# A minibinder at the strands and helices of a nematode PH domain

A phenylalanine on one strand marked the binding site of this PH domain-containing protein from Meloidogyne javanica. Nothing was tested at the bench: all structures and changes in binding were computed.

Target: MSSLIKEGFIQRYKAGFLISNKWKSNYVVLYSDSTLAFFNNRGDGRPVETIYLKNVVPYTCVGFMCDRMPVRRPSLPQGVAVQRLVGIGMDPQASKVHWILFPSEQIL

Starting binder, 63 residues: MESLKSVLLKYLLEDQKNPENADEIIALIGEDEFGISVEEVRKFLKENGKEEALKYFEKIVKS

The two are predicted to dock like this:
């Protein structure tokens, strides 16, 4: 049985749209079955992305370990420490990666 | 009580098989949940190991 464990705002990297602004706010929900659901806005009824974390833990790196992934991590915004970064690789070659920045107390 | 970051990190830690990634996860939990610099947590891990670091975090919460 799946239940909501935690939810909150993060920034997710959006590549290939425009040369500028690469980080977009998403609302995420973590469920007990390891589903991580991403929404464009809090309160949206349908996620824009869903990840079953259980299948991708081996390909997921955090902090400075993101530099050890088989692909280059994105540039971080000015003043943002790599400690806020998680790279969720979707396969062993990291052909697709969901890059997430956790908020700091300075985001608002 | 726990931030989304800490909850996710703890989930990733449970099934983590890469010891370097596990150490970085623990360092980030230490920083996020307990305000301990990642450098201090990394030093503690090197000297004491993963299990002792997690016990240390519990003691800080209760003090």
């Amino acid at each position: 049985m799946s239940s909501l464990i935690k939810e909150g705002f993060i920034q997710r990297y959006k590549a290939g749209f425009l040369i500028s602004n690469k980080w977009k706010s998403n609302y995420v929900v973590l469920y007990s079955d390891s589903t991580l659901a991403f929404f464009n806005n809090r309160g949206d009824g349908r996620p824009v992305e869903t990840i079953y974390l259980k299948n991708v833990v081996p390909y997921t790196c955090v902090g400075f370990m993101c530099d050890r992934m088989p692909v280059r991590r994105p540039s971080l915004p000015q003043g943002v420490a790599v400690q806020r970064l998680v790279g969720i690789g979707m396969d062993p070659q990291a052909s697709k990666v969901h890059w997430i920045l956790f908020p700091s107390e300075q985001i608002l | 009580m726990e931030s989304l970051k800490s909850v996710l990190l703890k989930y990733l830690l449970e099934d983590q098989k890469n010891p370097e990634n596990a150490d970085e996860i623990i360092a980030l939990i230490g920083e996020d949940e307990f305000g301990i610099s990642v450098e201090e947590v990394r030093k503690f891990l090197k000297e004491n190991g993963k299990e002792e670091a997690l016990k240390y975090f519990e003691k800080i919460v209760k003090s």

That phenylalanine, target F102, met L4, K5 and L8 of binder helix 1, while binder helix 2 lay along target residues V62 to R68. Each variant was made from, and compared with, the best design so far, called the reference. All substitutions were in the binder.

## Helix 2 and the target's V62–R68 stretch

In E20D+E33N+V38P, the original E20 touched target M65 and formed a salt bridge with R68, V38 grazed Q83, and E33 had no steady partner. The variant was predicted to bind worse. D20 kept the glutamate's contacts, but binder R42 lost target F64, perhaps because proline disturbed helix 3, which held both positions 38 and 42.

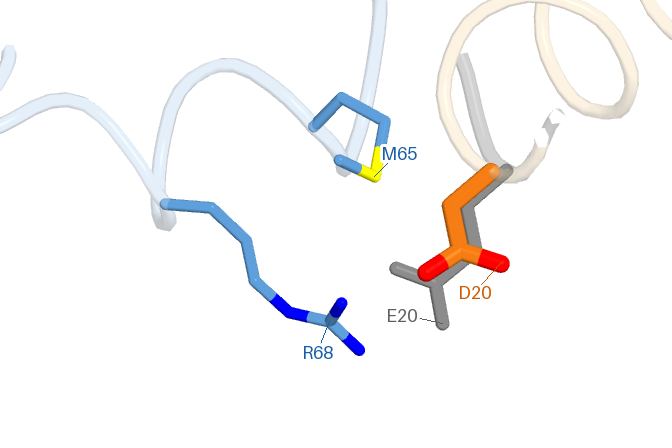
E20D beside target M65 and R68, with the old side chain gray, the new one orange and target residues blue. Here and below, any dashes link polar atoms that lie close in one sampled model; the discussion ignores those that don't recur across predictions.

Y11I+E24D replaced a tyrosine resting against target S34 and L53 and a glutamate that spanned V62 to M65, hydrogen-bonding to the F64 backbone. Binding was predicted to diminish sharply. I11 met target L30 and L53, while D24 kept only F64 and M65, without the hydrogen bond. Binder N21 also lost its bonds to the target backbone, suggesting that helix 2 had shifted.

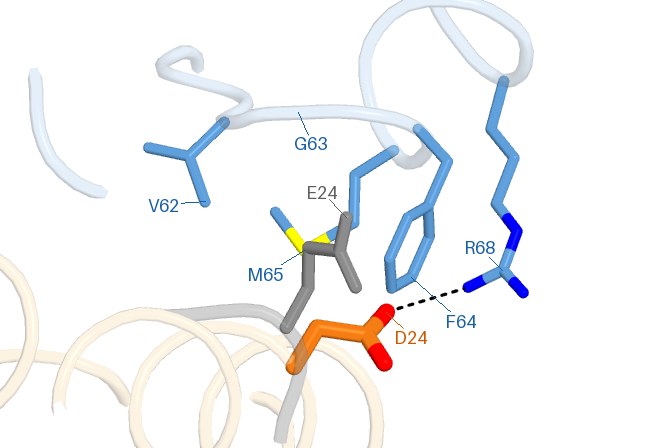
E24D with target V62, G63, F64, M65 and R68.

## Helix 1 across F102 and S34

K5F+Y11E+D15Y changed K5, which touched target F102 and bonded to the Q83 backbone; Y11, beside S34 and L53; and D15, which brushed V57. The combination was predicted to boost binding and became the reference. F5 lay against target R84 and F102, E11 hydrogen-bonded to S34, and Y15 covered K54 and V57. Binder D32 also gained a salt bridge with R84. The rings plausibly buried more surface, although no single substitution could be credited.

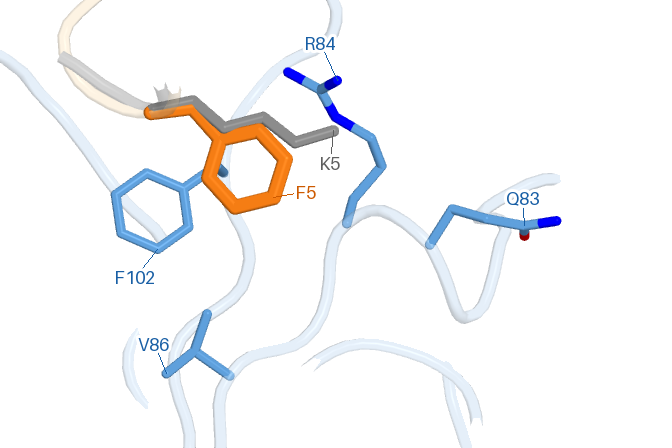
K5F among target Q83, R84, V86 and F102.

S3A+F5Y+L9D altered that phenylalanine between target R84 and F102, along with residues that just reached K6 and V62, respectively. This variant was predicted to bind much worse, and no reliable placement emerged. Burying a hydroxyl or carboxylate near nonpolar surface may have been costly.

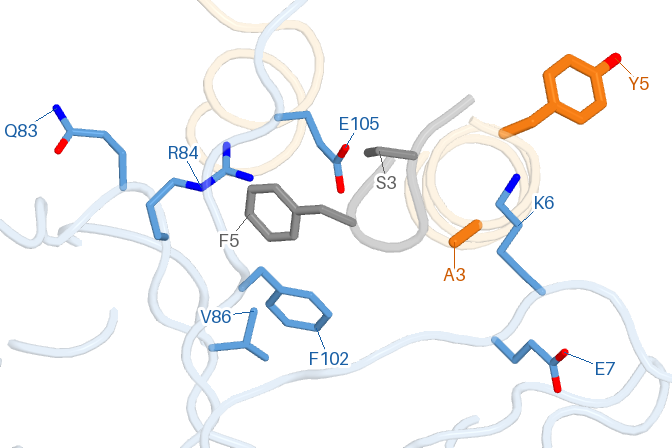
F5Y and S3A, overlaid on the reference pose, near target K6, R84 and F102.

Before E11F+E20D+E52K, E11 bonded to target S34, E20 engaged M65 and R68, and E52 had no lasting contact. The substitutions were predicted to diminish binding greatly, leaving the pose uncertain. Phenylalanine could not hydrogen-bond to S34, but the cause remained unresolved.

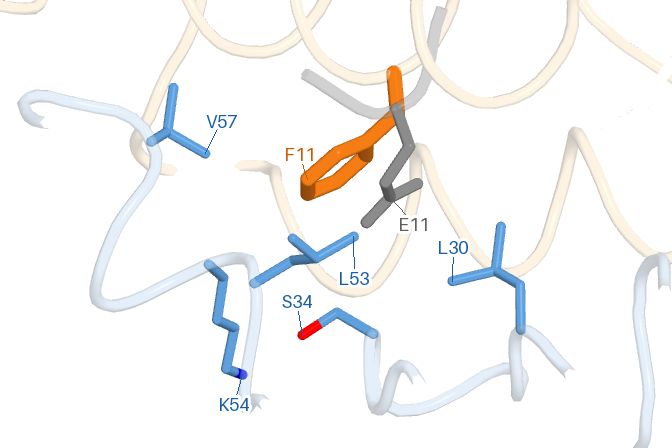
E11F near target L30, S34, L53, K54 and V57.

L4V+F5L shrank the leucine lying over target K6, E7, G8, V28 and F102, and the phenylalanine beside R84 and F102. Far worse binding was predicted, with no dependable pose. Smaller side chains probably left this patch underfilled.

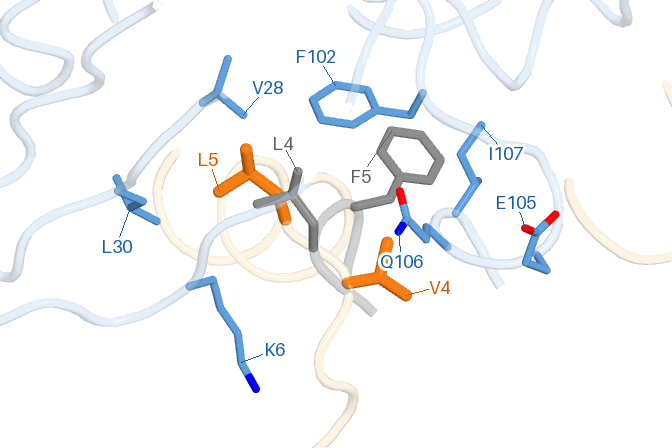
L4V and F5L around target K6, V28, L30 and F102.

## V62 and the charged margins

E20S+I25K removed the glutamate paired with target R68 and an isoleucine resting on V62. The pair was predicted to diminish binding severely, and the binder's position became unclear. Serine could not supply a salt bridge, and lysine likely suited the greasy valine poorly.

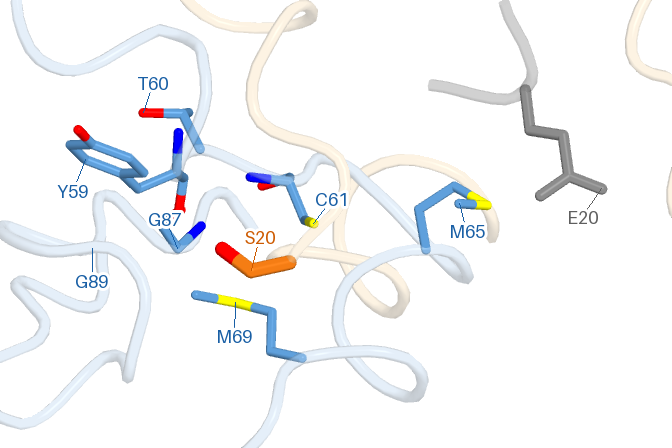
E20S, superimposed on the reference pose, with target T60, C61 and M65.

In L9S+D32E, the outgoing leucine skimmed target V62 and the aspartate paired with R84. The variant was predicted to bind far worse and could not be placed reliably. Glutamate preserved the charge, so its extra length or the loss of leucine's bulk may have mattered.

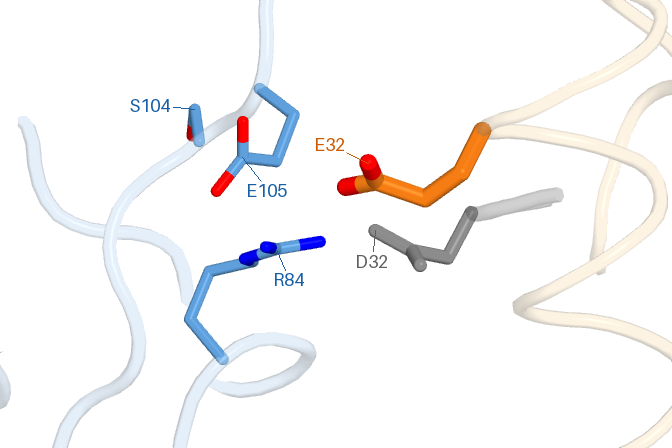
D32E, laid onto the reference pose, near target R84, S104 and E105.

E14K+Y56L exchanged residues in helices 1 and 4 that had no steady target contact. It was predicted to bind better and was carried forward. Neither new side chain engaged the target, although binder L9 regained contact with V62. The contacts explained little; an effect on the binder's own fold was possible.

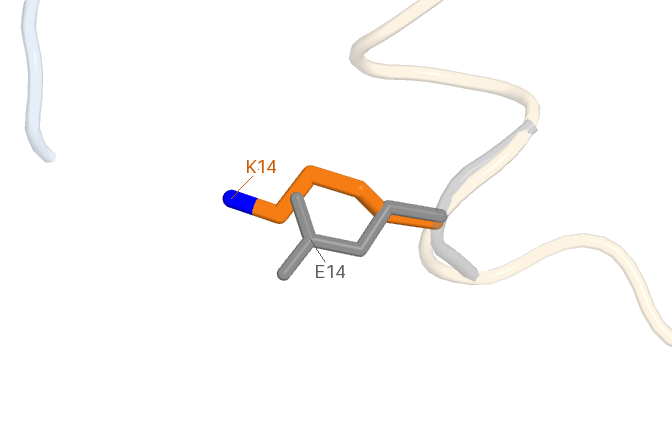
E14K, with no target residue near enough to be drawn.

S3A+L12H+E20Q involved a serine grazing target K6, a leucine against T60, and the glutamate at M65 and R68. Binding was predicted to diminish steeply, and no trustworthy pose remained. Glutamine lacked the charge for R68, while histidine may have been too polar for the leucine's place.

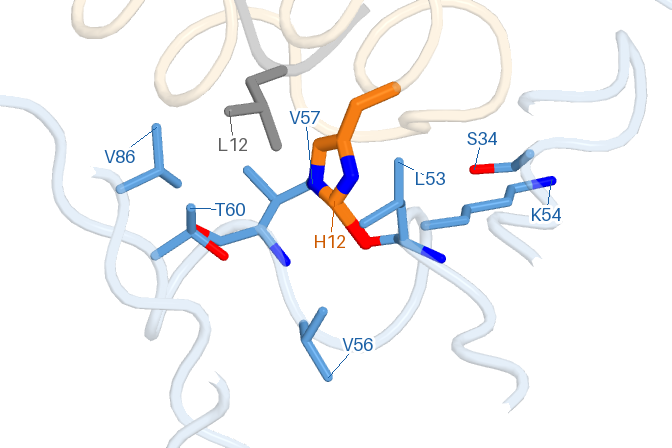
L12H amid target L53, K54, V57 and T60.

F5M+E31N replaced the ring at target R84 and F102 and a glutamate at the fringe of Q83. The variant was predicted to bind much worse, with its placement in doubt. Flexible methionine may have been a poor substitute for a flat aromatic face.

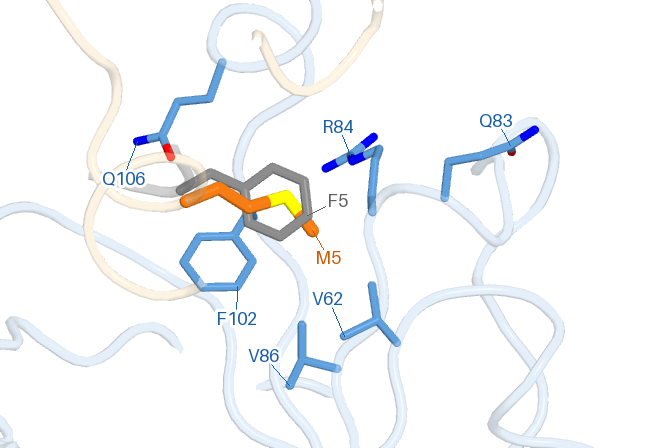
F5M near target V62, Q83, R84, V86 and F102.

E11M+E20M+E31G took away the carboxylates that bonded to target S34, paired with R68 and brushed Q83. Together they were predicted to diminish binding heavily. M11 touched target L30 and S34 without a hydrogen bond, and M20 and G31 found no steady partner. Binder N21 lost its bond to V62, and D32 its bridge to R84. Nonpolar contact apparently did not repay these polar losses.

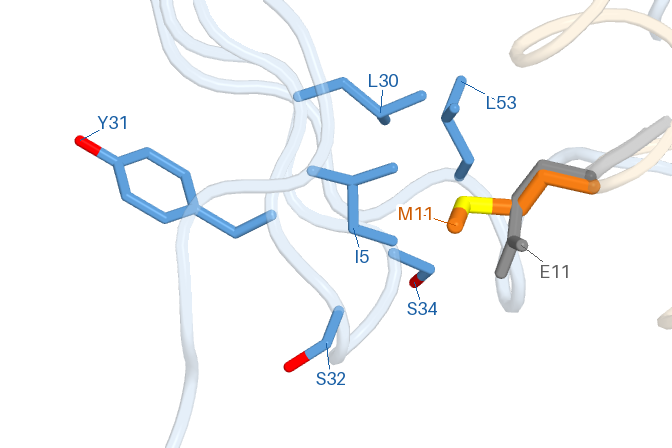
E11M beside target L30, S34 and L53.

## The nonpolar patch and the T60–V62 backbone

L4I+F5D+L8I changed the cluster around target F102, where L4 also covered K6 to G8 and V28, and F5 met R84. Much worse binding was predicted. I4 traded F102 for I10, I8 added L36, and D5 left R84 and hydrogen-bonded to S104. Binder L9 and L12 lost V62 and T60. The new bonds evidently failed to offset the altered packing.

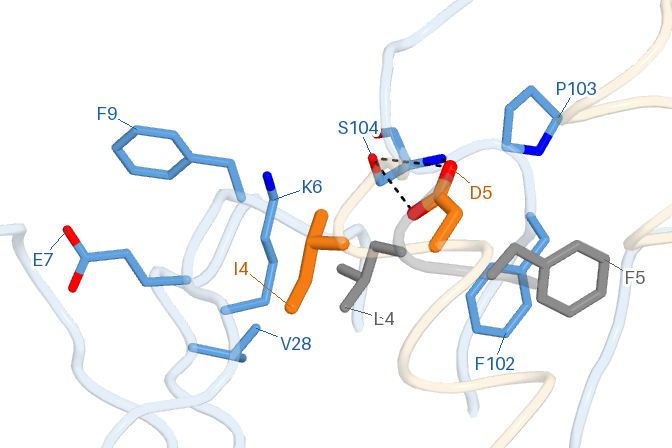
L4I and F5D with target K6, V28, F102, P103 and S104.

In L12V+E20R+N21L, L12 had touched target T60, E20 had engaged M65 and R68, and N21 had bonded to the T60 and V62 backbone. The variant was predicted to bind far worse. V12 met V57 instead, R20 brought positive charge close to R68, and L21 touched C61 and M65 without hydrogen bonds. Repulsion and unsatisfied backbone groups were likely costs.

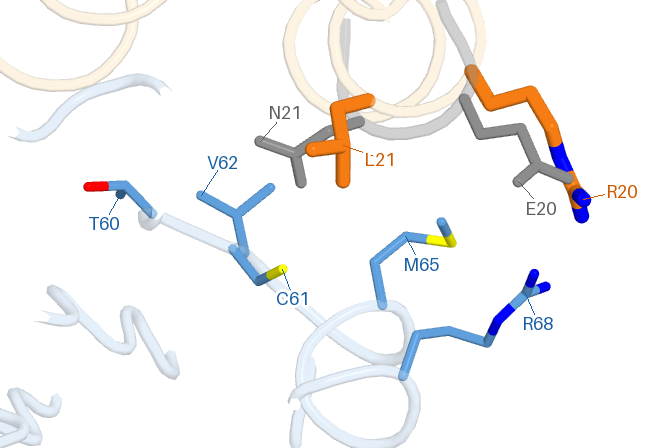
N21L and E20R along target T60, C61, V62, M65 and R68.

M1Q+L8F+D32Y replaced an unengaged methionine, the leucine on target F102 and the aspartate paired with R84. It was predicted to diminish binding strongly. Q1 reached target L108, F8 met L36, L53, V86 and F102, and Y32 leaned on R84 without a salt bridge. Binder N21 lost its bonds to the target backbone, so the larger ring at position 8 may have displaced helix 2.

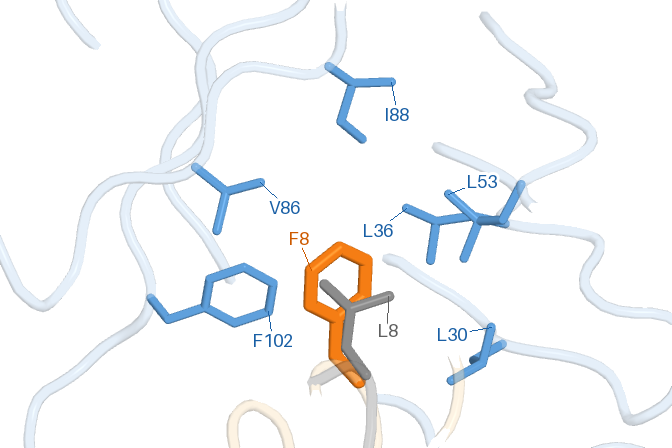
L8F among target L30, L36, L53, V86, I88 and F102.

E11D+N21Q+K50P changed the hydrogen-bond partners of target S34 and of the T60 and V62 backbone, plus a helix 4 lysine without steady contact. This variant was predicted to bind better and became the reference. D11 kept the S34 bond; Q21 kept the V62 bond and lay against C61 and M65. Binder L8 gained L36 and L12 gained L53, although E24 lost its bond to F64, E20 left M65 and L9 drew back from V62. The shorter acid may have let helix 1 settle closer, but its effect was not isolated.

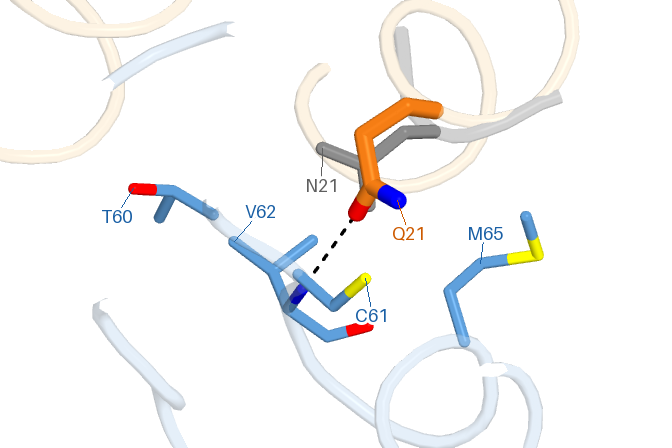
N21Q beside target T60, C61, V62 and M65.

## Around L53 and F64

L8Q+Y15W+D32L altered the leucine against target L36, L53 and F102, the tyrosine over K54 and V57, and the acid at R84. Binding was predicted to diminish drastically, and the pose was left unresolved. A polar amide among nonpolar residues and a missing salt bridge were plausible causes.

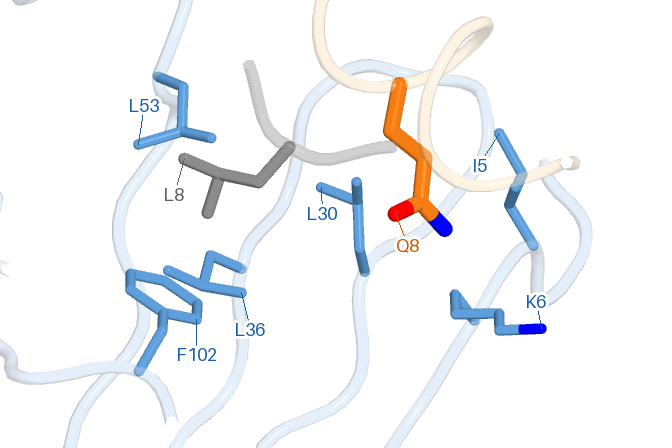
L8Q, overlaid on the reference pose, with target L30, L36, L53 and F102.

L9M+E24R replaced a leucine just reaching target V62 and a glutamate lying across V62, F64 and M65. The result was predicted to bind much worse. M9 touched V62, but R24 kept only F64 and M65, while binder I25 lost V62 and R42 lost F64. Arginine's length and reversed charge may have unsettled that region.

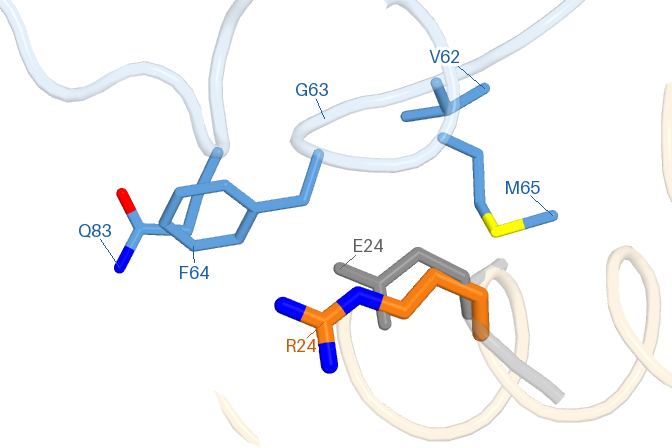
E24R with target V62, G63, F64, M65 and Q83.

F5D+L8W+D11Y changed the residues meeting target R84 and F102; L36, L53 and F102; and S34, respectively. The variant was predicted to bind far worse, without a credible pose. Aspartate removed an aromatic contact, and tryptophan probably crowded the leucine's space.

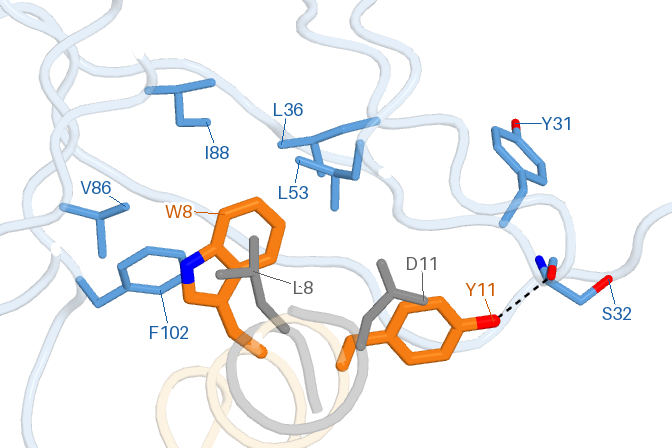
L8W and D11Y near target L36, L53, V86 and F102.

## What the site favored

The best design carried K5F+Y11D+E14K+D15Y+N21Q+K50P+Y56L. It was predicted to bind far better than the start, with a confidently modelled interface.

Final binder: MESLFSVLLKDLLKYQKNPEQADEIIALIGEDEFGISVEEVRKFLKENGPEEALKLFEKIVKS

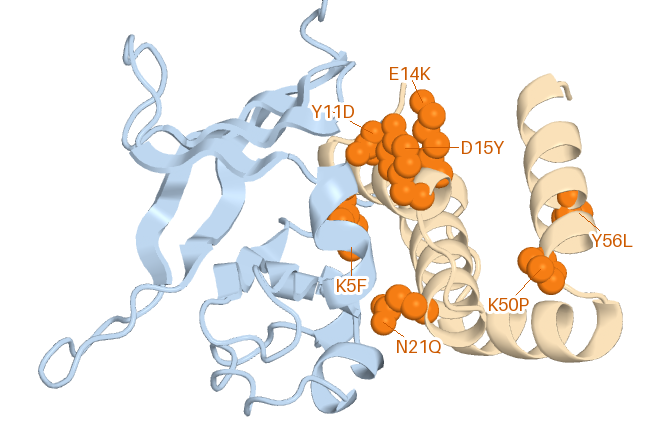
The final complex, with the target pale blue, the binder pale orange and side chains differing from the start as orange spheres.

Because substitutions always came in groups, preferences at individual positions remained inferences. On helix 1, the predictions favored leucines at 4 and 8 and phenylalanine at 5 around target F102, a short acid at 11 for S34, leucine at 12 for L53 and T60, and tyrosine at 15 over K54 and V57. On helix 2, they favored an amide at 21 bonding to the V62 backbone, glutamate at 24 across V62, F64 and M65, and nonpolar residues at 25 and 28 against V62. Acids at the margins, E20 and D32, answered target R68 and R84.

The predictions disfavored shrinking the nonpolar cluster or making it polar, placing rings at position 8, neutralizing or reversing those marginal acids, and gaining nonpolar contact at the expense of the bond to the V62 backbone.